Nanobody design against a glyoxalase/bleomycin resistance protein/dioxygenase superfamily protein

Target sequence: MTIRRVVPDIRCDDLDGSRRFYGLLGFVEVMNLGWVTTLASPSNPTAQLTLMGEDATAAVHPDMSIEVDDVDAVYATVVAAGAEIVHPLQDEEWGVRRFFVRDPNGQVVNVVGHL

Starting nanobody, numbered sequentially along the chain: EVQLVESGGGLVQAGGSLRLSCAASGFTISNSAIYWYRQAPGKEREWVAAISNGGSTYYADSVKGRFTISRDNSKNTVYLQMNSLKPEDTAVYYCNVWPYLSPYLAEQYWGQGTQVTVSS

All structures and binding outcomes here come from computational prediction, not measurement.

1. Y to R at position 100, in CDR3, is neither favored nor disfavored by the calculation. Both side chains lie against the target's M31 and L33, so arginine's aliphatic stem seems able to stand in for the ring in this pose. The starting design remains the template.

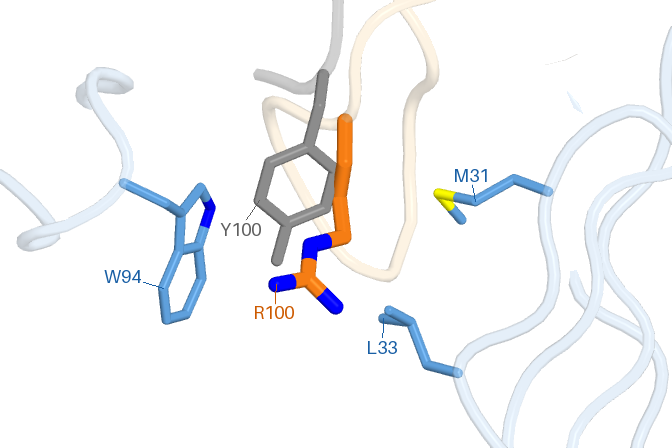
Y to R at position 100 near target M31, L33 and W94, with the old side chain gray, the new one orange and target residues blue. In every panel, a dashed line is a polar contact in that particular model; some don't hold up in repeat predictions, and the text doesn't count them.

2. P to D at position 99, in CDR3, is favored and becomes the template. Proline only grazes target M31, and aspartate has no lasting contact. Elsewhere, binder L105 leaves target V7, and binder E107 is no longer close to the target's like-charged E67. Less repulsion or a freer backbone may explain the gain.

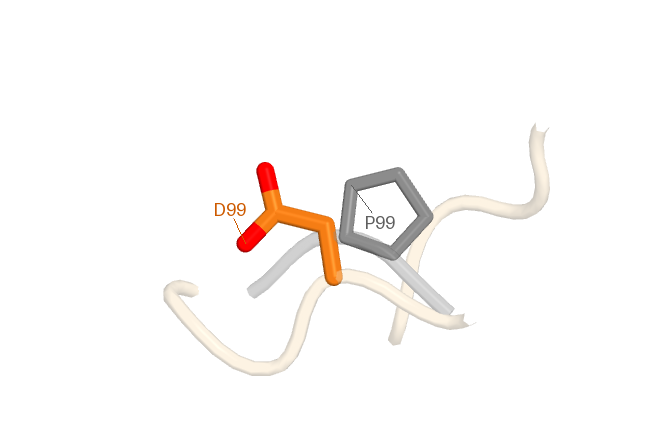
P to D at position 99, with no target residue close enough to draw.

3. Y to F at position 104, in CDR3, is strongly favored and is carried forward. Tyrosine rests against the target's D9, M52 and P62. Phenylalanine keeps M52, trades the others for W94 and V112, and hydrogen-bonds through its backbone to target R5. Losing the hydroxyl probably lets the ring settle among more hydrophobic neighbors. Binder L105 also reaches target G113, and binder E107 gains a salt bridge to target R4.

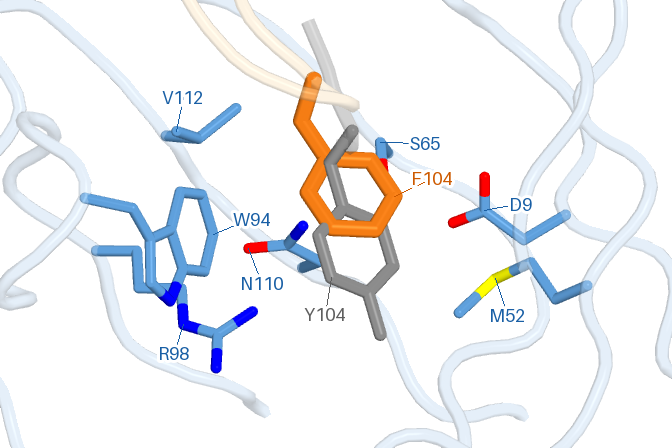
Y to F at position 104 among target D9, M52, S65, W94, R98, N110 and V112.

4. N to G at position 53, in CDR2, is disfavored. Asparagine touches target M31, hydrogen-bonds to the backbone of target N32, and pairs its own backbone with that of target V30. Glycine merely brushes V30, and binder Y58 loses its hydrogen bond to the target's E29 backbone. The template keeps asparagine, which appears to fasten CDR2 to this strand.

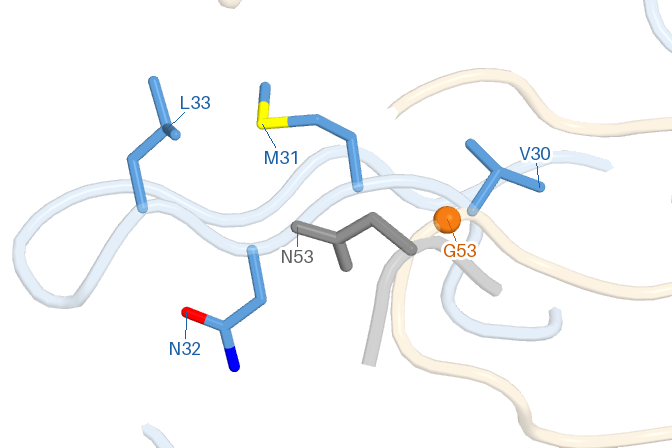
N to G at position 53 beside target V30, M31, N32 and L33.

5. W to V at position 98, in CDR3, is strongly disfavored and is dropped. Tryptophan covers the target loop residues P45 and T46, while valine reaches only P45. Binder F104 also loses target V112, and new contacts from binder Y37, L101 and P103 do not compensate. The large ring likely both covers target surface and supports CDR3.

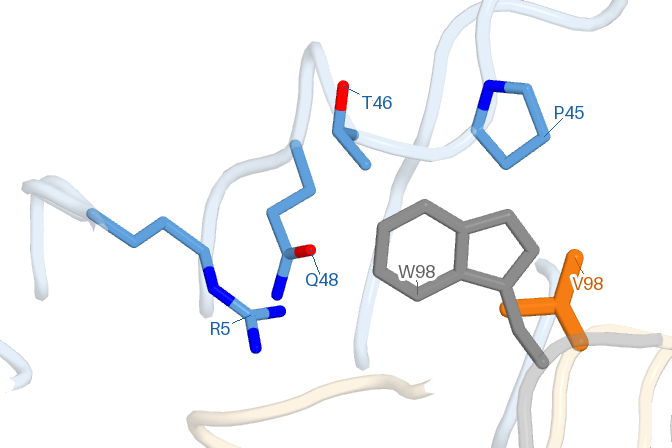
W to V at position 98 near target R5, P45, T46 and Q48.

6. L to K at position 101, in CDR3, is favored, giving a new template. Leucine skims target H114, and lysine has no persistent partner, so the contacts do not explain the gain. A charged side chain may simply suit a position that contributes so little packing.

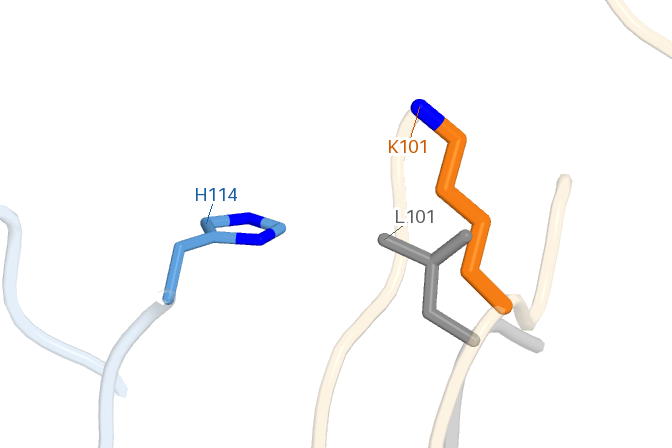
L to K at position 101 near target H114.

7. Y to H at position 100 is strongly disfavored, so tyrosine stays. In this template it spans the target's V30, M31 and T38, whereas histidine holds only M31. Binder N31 also loses target M31, and binder A106 loses its contact with target R5 and its backbone hydrogen bond to target E67. The smaller, more polar ring seems a poor fit for this largely nonpolar patch.

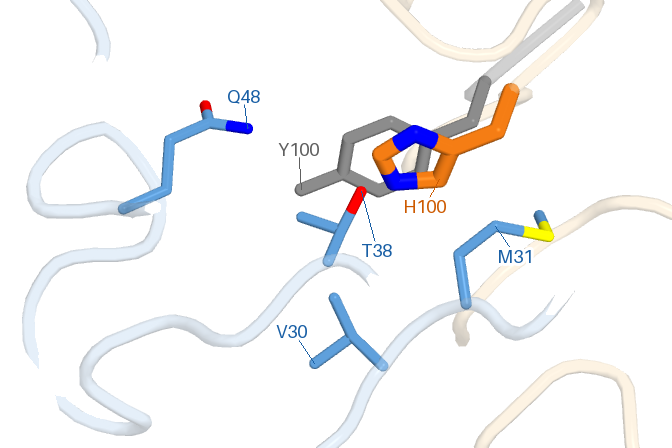
Y to H at position 100 beside target V30, M31, T38 and Q48.

8. Y to F at position 58, in CDR2, is disfavored and is not kept. Phenylalanine retains target V28 and adds P42, but cannot make tyrosine's hydrogen bond to the target's E29 backbone. Binder N31 and S52 lose contacts, and binder W47 replaces Y37 in bonding to the target's P42 backbone. Here the hydroxyl has a partner and probably helps position CDR2.

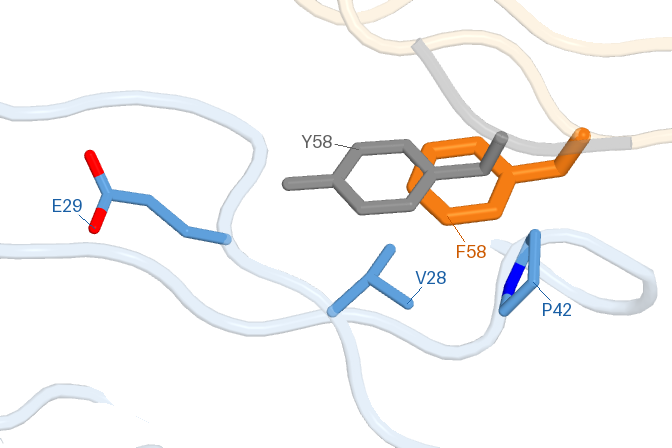
Y to F at position 58 near target V28, E29 and P42.

9. F to L at position 104 is disfavored, leaving the template unchanged. Leucine preserves the backbone hydrogen bond to target R5 and the contacts with M52 and W94, but misses W35 and V112. Binder Y100 also slips off target V30. Taken with the tyrosine result, this suggests a pocket best filled by a fully nonpolar aromatic ring.

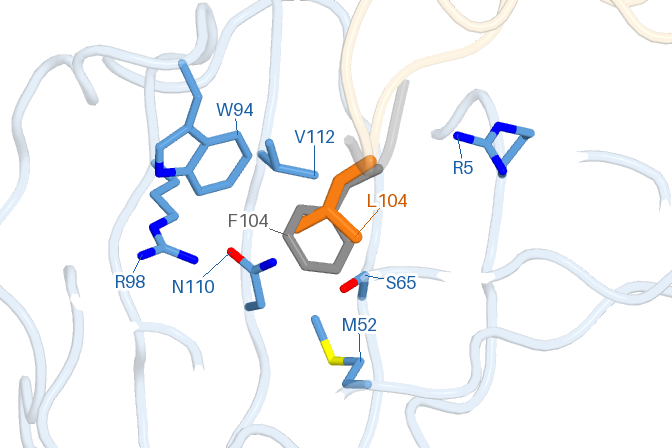
F to L at position 104 among target R5, M52, S65, W94, R98, N110 and V112.

10. P to L at position 103, in CDR3, is strongly disfavored, and proline stays. Proline nestles among the target's L33, W35, V36 and W94, while leucine keeps only L33 and W35. Binder A106 gains a backbone hydrogen bond to target R5, but F104 loses its own, along with its hold on target W94 and V112. Proline's rigid ring likely sets up its neighbor's fit.

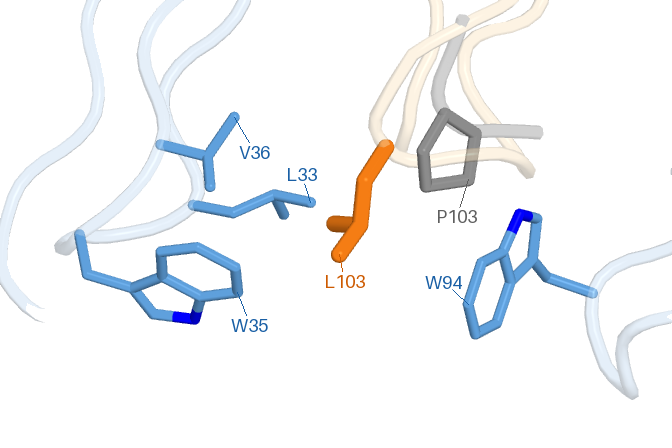
P to L at position 103 among target L33, W35, V36 and W94.

11. L to F at position 105, in CDR3, is strongly disfavored and is discarded. Leucine fits against the target's E67, V96, V112, G113 and H114. Phenylalanine keeps E67 and H114 and picks up R4, but gives up the rest, suggesting that the ring is too bulky to seat there. Binder E107 loses its hydrogen bond to target H114, and binder Y100 and A106 shed contacts too.

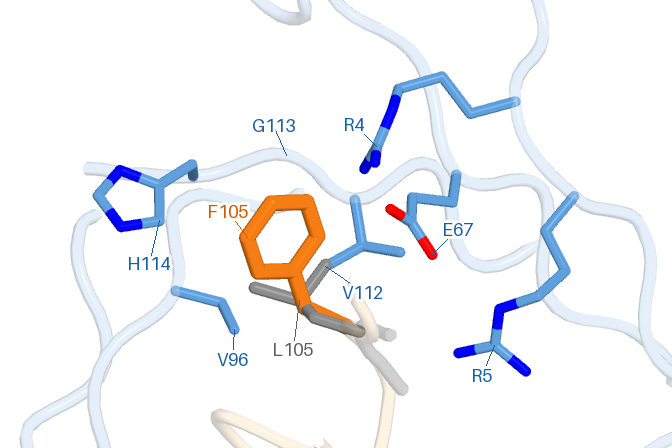
L to F at position 105 near target R4, R5, E67, V96, V112, G113 and H114.

12. S to G at position 52, in CDR2, leaves the calculation essentially indifferent, so the template keeps serine. Serine leans on target V30, whereas glycine only skirts E29 and V30, and binder N31 loses target M31. These contacts apparently contribute little.

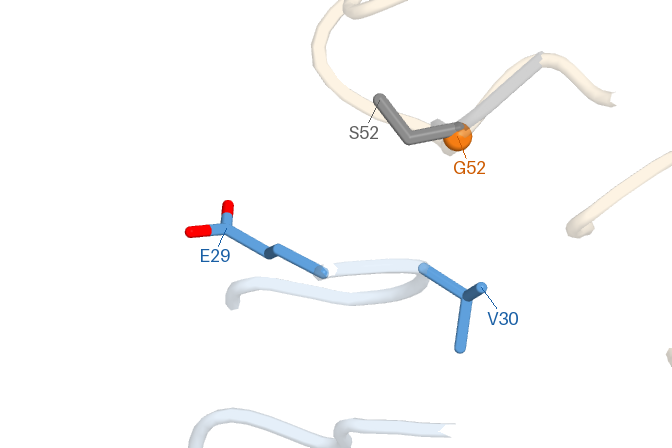
S to G at position 52 beside target E29 and V30.

13. S to F at position 52 is disfavored and is set aside. The ring extends beyond target V30 to V28 and P42, and binder Y35, Y58 and P103 gain contacts. However, binder A33 loses target V30, binder N31 loses target M31, and binder Y37 loses its hydrogen bond to the target's P42 backbone. Since glycine is tolerated, crowding is the likely problem.

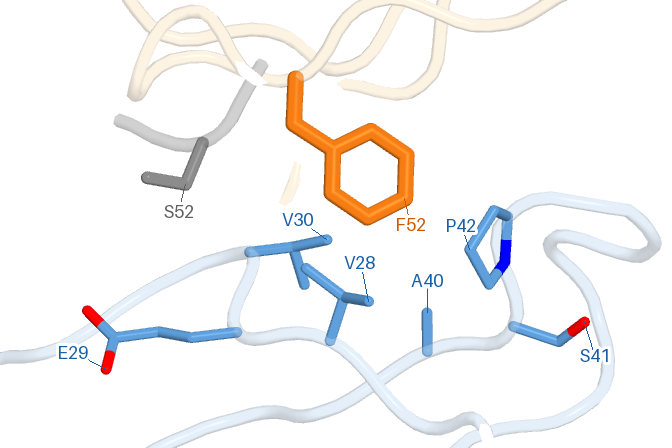
S to F at position 52 near target V28, E29, V30, A40, S41 and P42.

14. Y to F at position 100 comes out about level, and tyrosine is retained. Phenylalanine preserves the contacts with target V30, M31 and T38 and adds Q48. Binder W98 also reaches Q48, while binder W47 loses target S43. The ring seems to matter more than its hydroxyl.

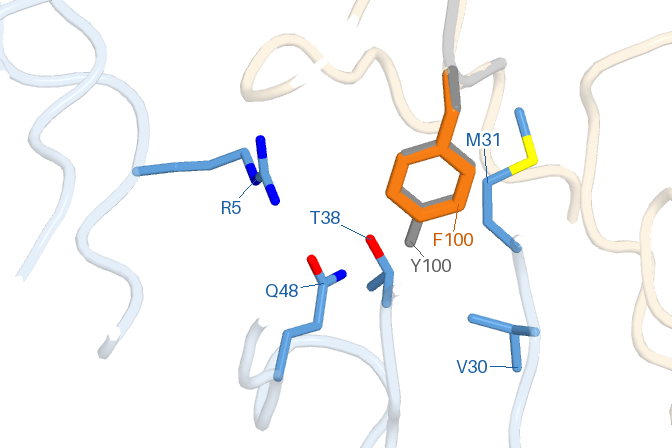
Y to F at position 100 near target R5, V30, M31, T38 and Q48.

15. Y to R at position 100, now made on the current template, is strongly disfavored and is not adopted. Arginine touches target M31 and L33, as in the first mutant, but this time that means giving up V30 and T38. Contacts of binder N31, Y35, W47 and W98 are rearranged too. The change probably costs more now because the aromatic ring has acquired a fit that arginine cannot reproduce.

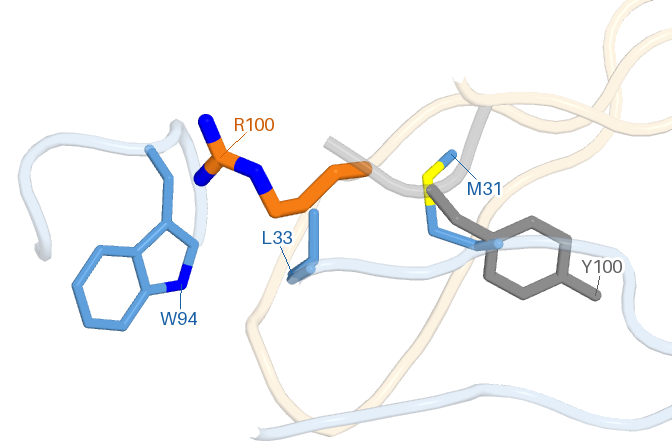
Y to R at position 100 near target M31, L33 and W94, with the old binder laid onto the new pose.

16. S to V at position 102, in CDR3, is favored and joins the template. Both residues make only glancing contact with the target's L33, W94, G95 and V96, so direct contacts do not explain the result. Binder A106 gains a backbone hydrogen bond to target R4, while binder Y100 loses target V30. Valine's branched side chain may steady the loop.

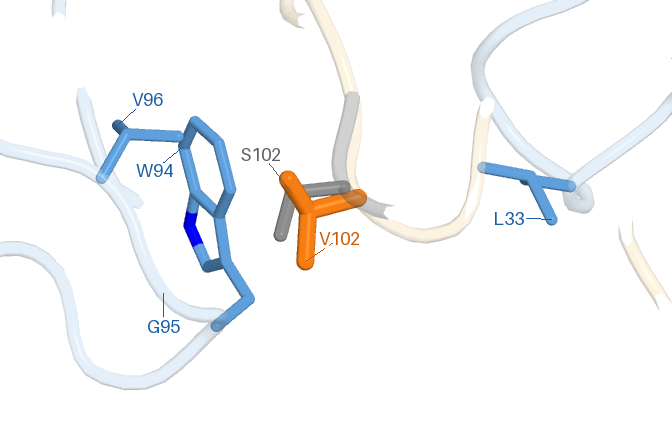
S to V at position 102 near target L33, W94, G95 and V96.

The best design combines P to D at position 99, L to K at position 101, S to V at position 102 and Y to F at position 104. The calculation strongly favors it over the start and models its interface with confidence.

Final sequence: EVQLVESGGGLVQAGGSLRLSCAASGFTISNSAIYWYRQAPGKEREWVAAISNGGSTYYADSVKGRFTISRDNSKNTVYLQMNSLKPEDTAVYYCNVWDYKVPFLAEQYWGQGTQVTVSS

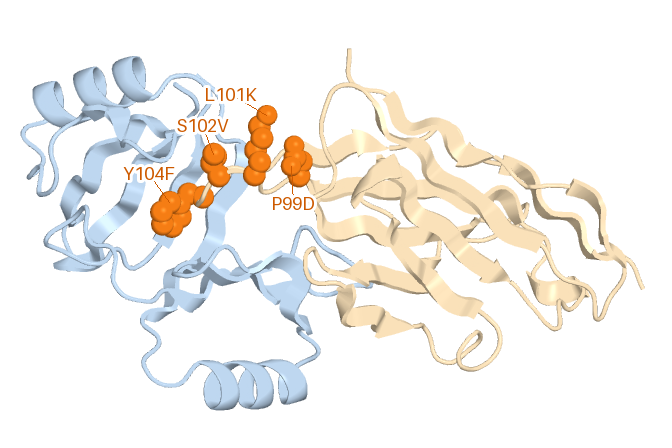
The whole final complex, with the target pale blue, the binder pale orange and side chains that differ from the start as orange spheres.

Against this target, the predictions favor a closely fitted hydrophobic stretch in CDR3: proline at 103 against target L33, W35, V36 and W94, phenylalanine at 104 against W35, M52, W94 and V112, and leucine at 105 against V96, V112 and H114. They also favor tryptophan at 98 over target P45 and T46, and tyrosine or phenylalanine at 100 against M31 and T38. Polar contacts complete the modelled interface: binder N53 and Y58 hydrogen-bond to the target backbone from E29 to N32, and binder E107 pairs with target R4. Binder positions with little contact do well with aspartate at 99, lysine at 101 and valine at 102.

The predictions argue against phenylalanine at 52 or 105, glycine at 53, valine at 98, leucine at 103 or 104, and histidine or arginine at 100 in the improved interface. They also favor judging each tyrosine hydroxyl by its surroundings: keep it at 58, where it has a backbone partner, and avoid it in the hydrophobic pocket at 104.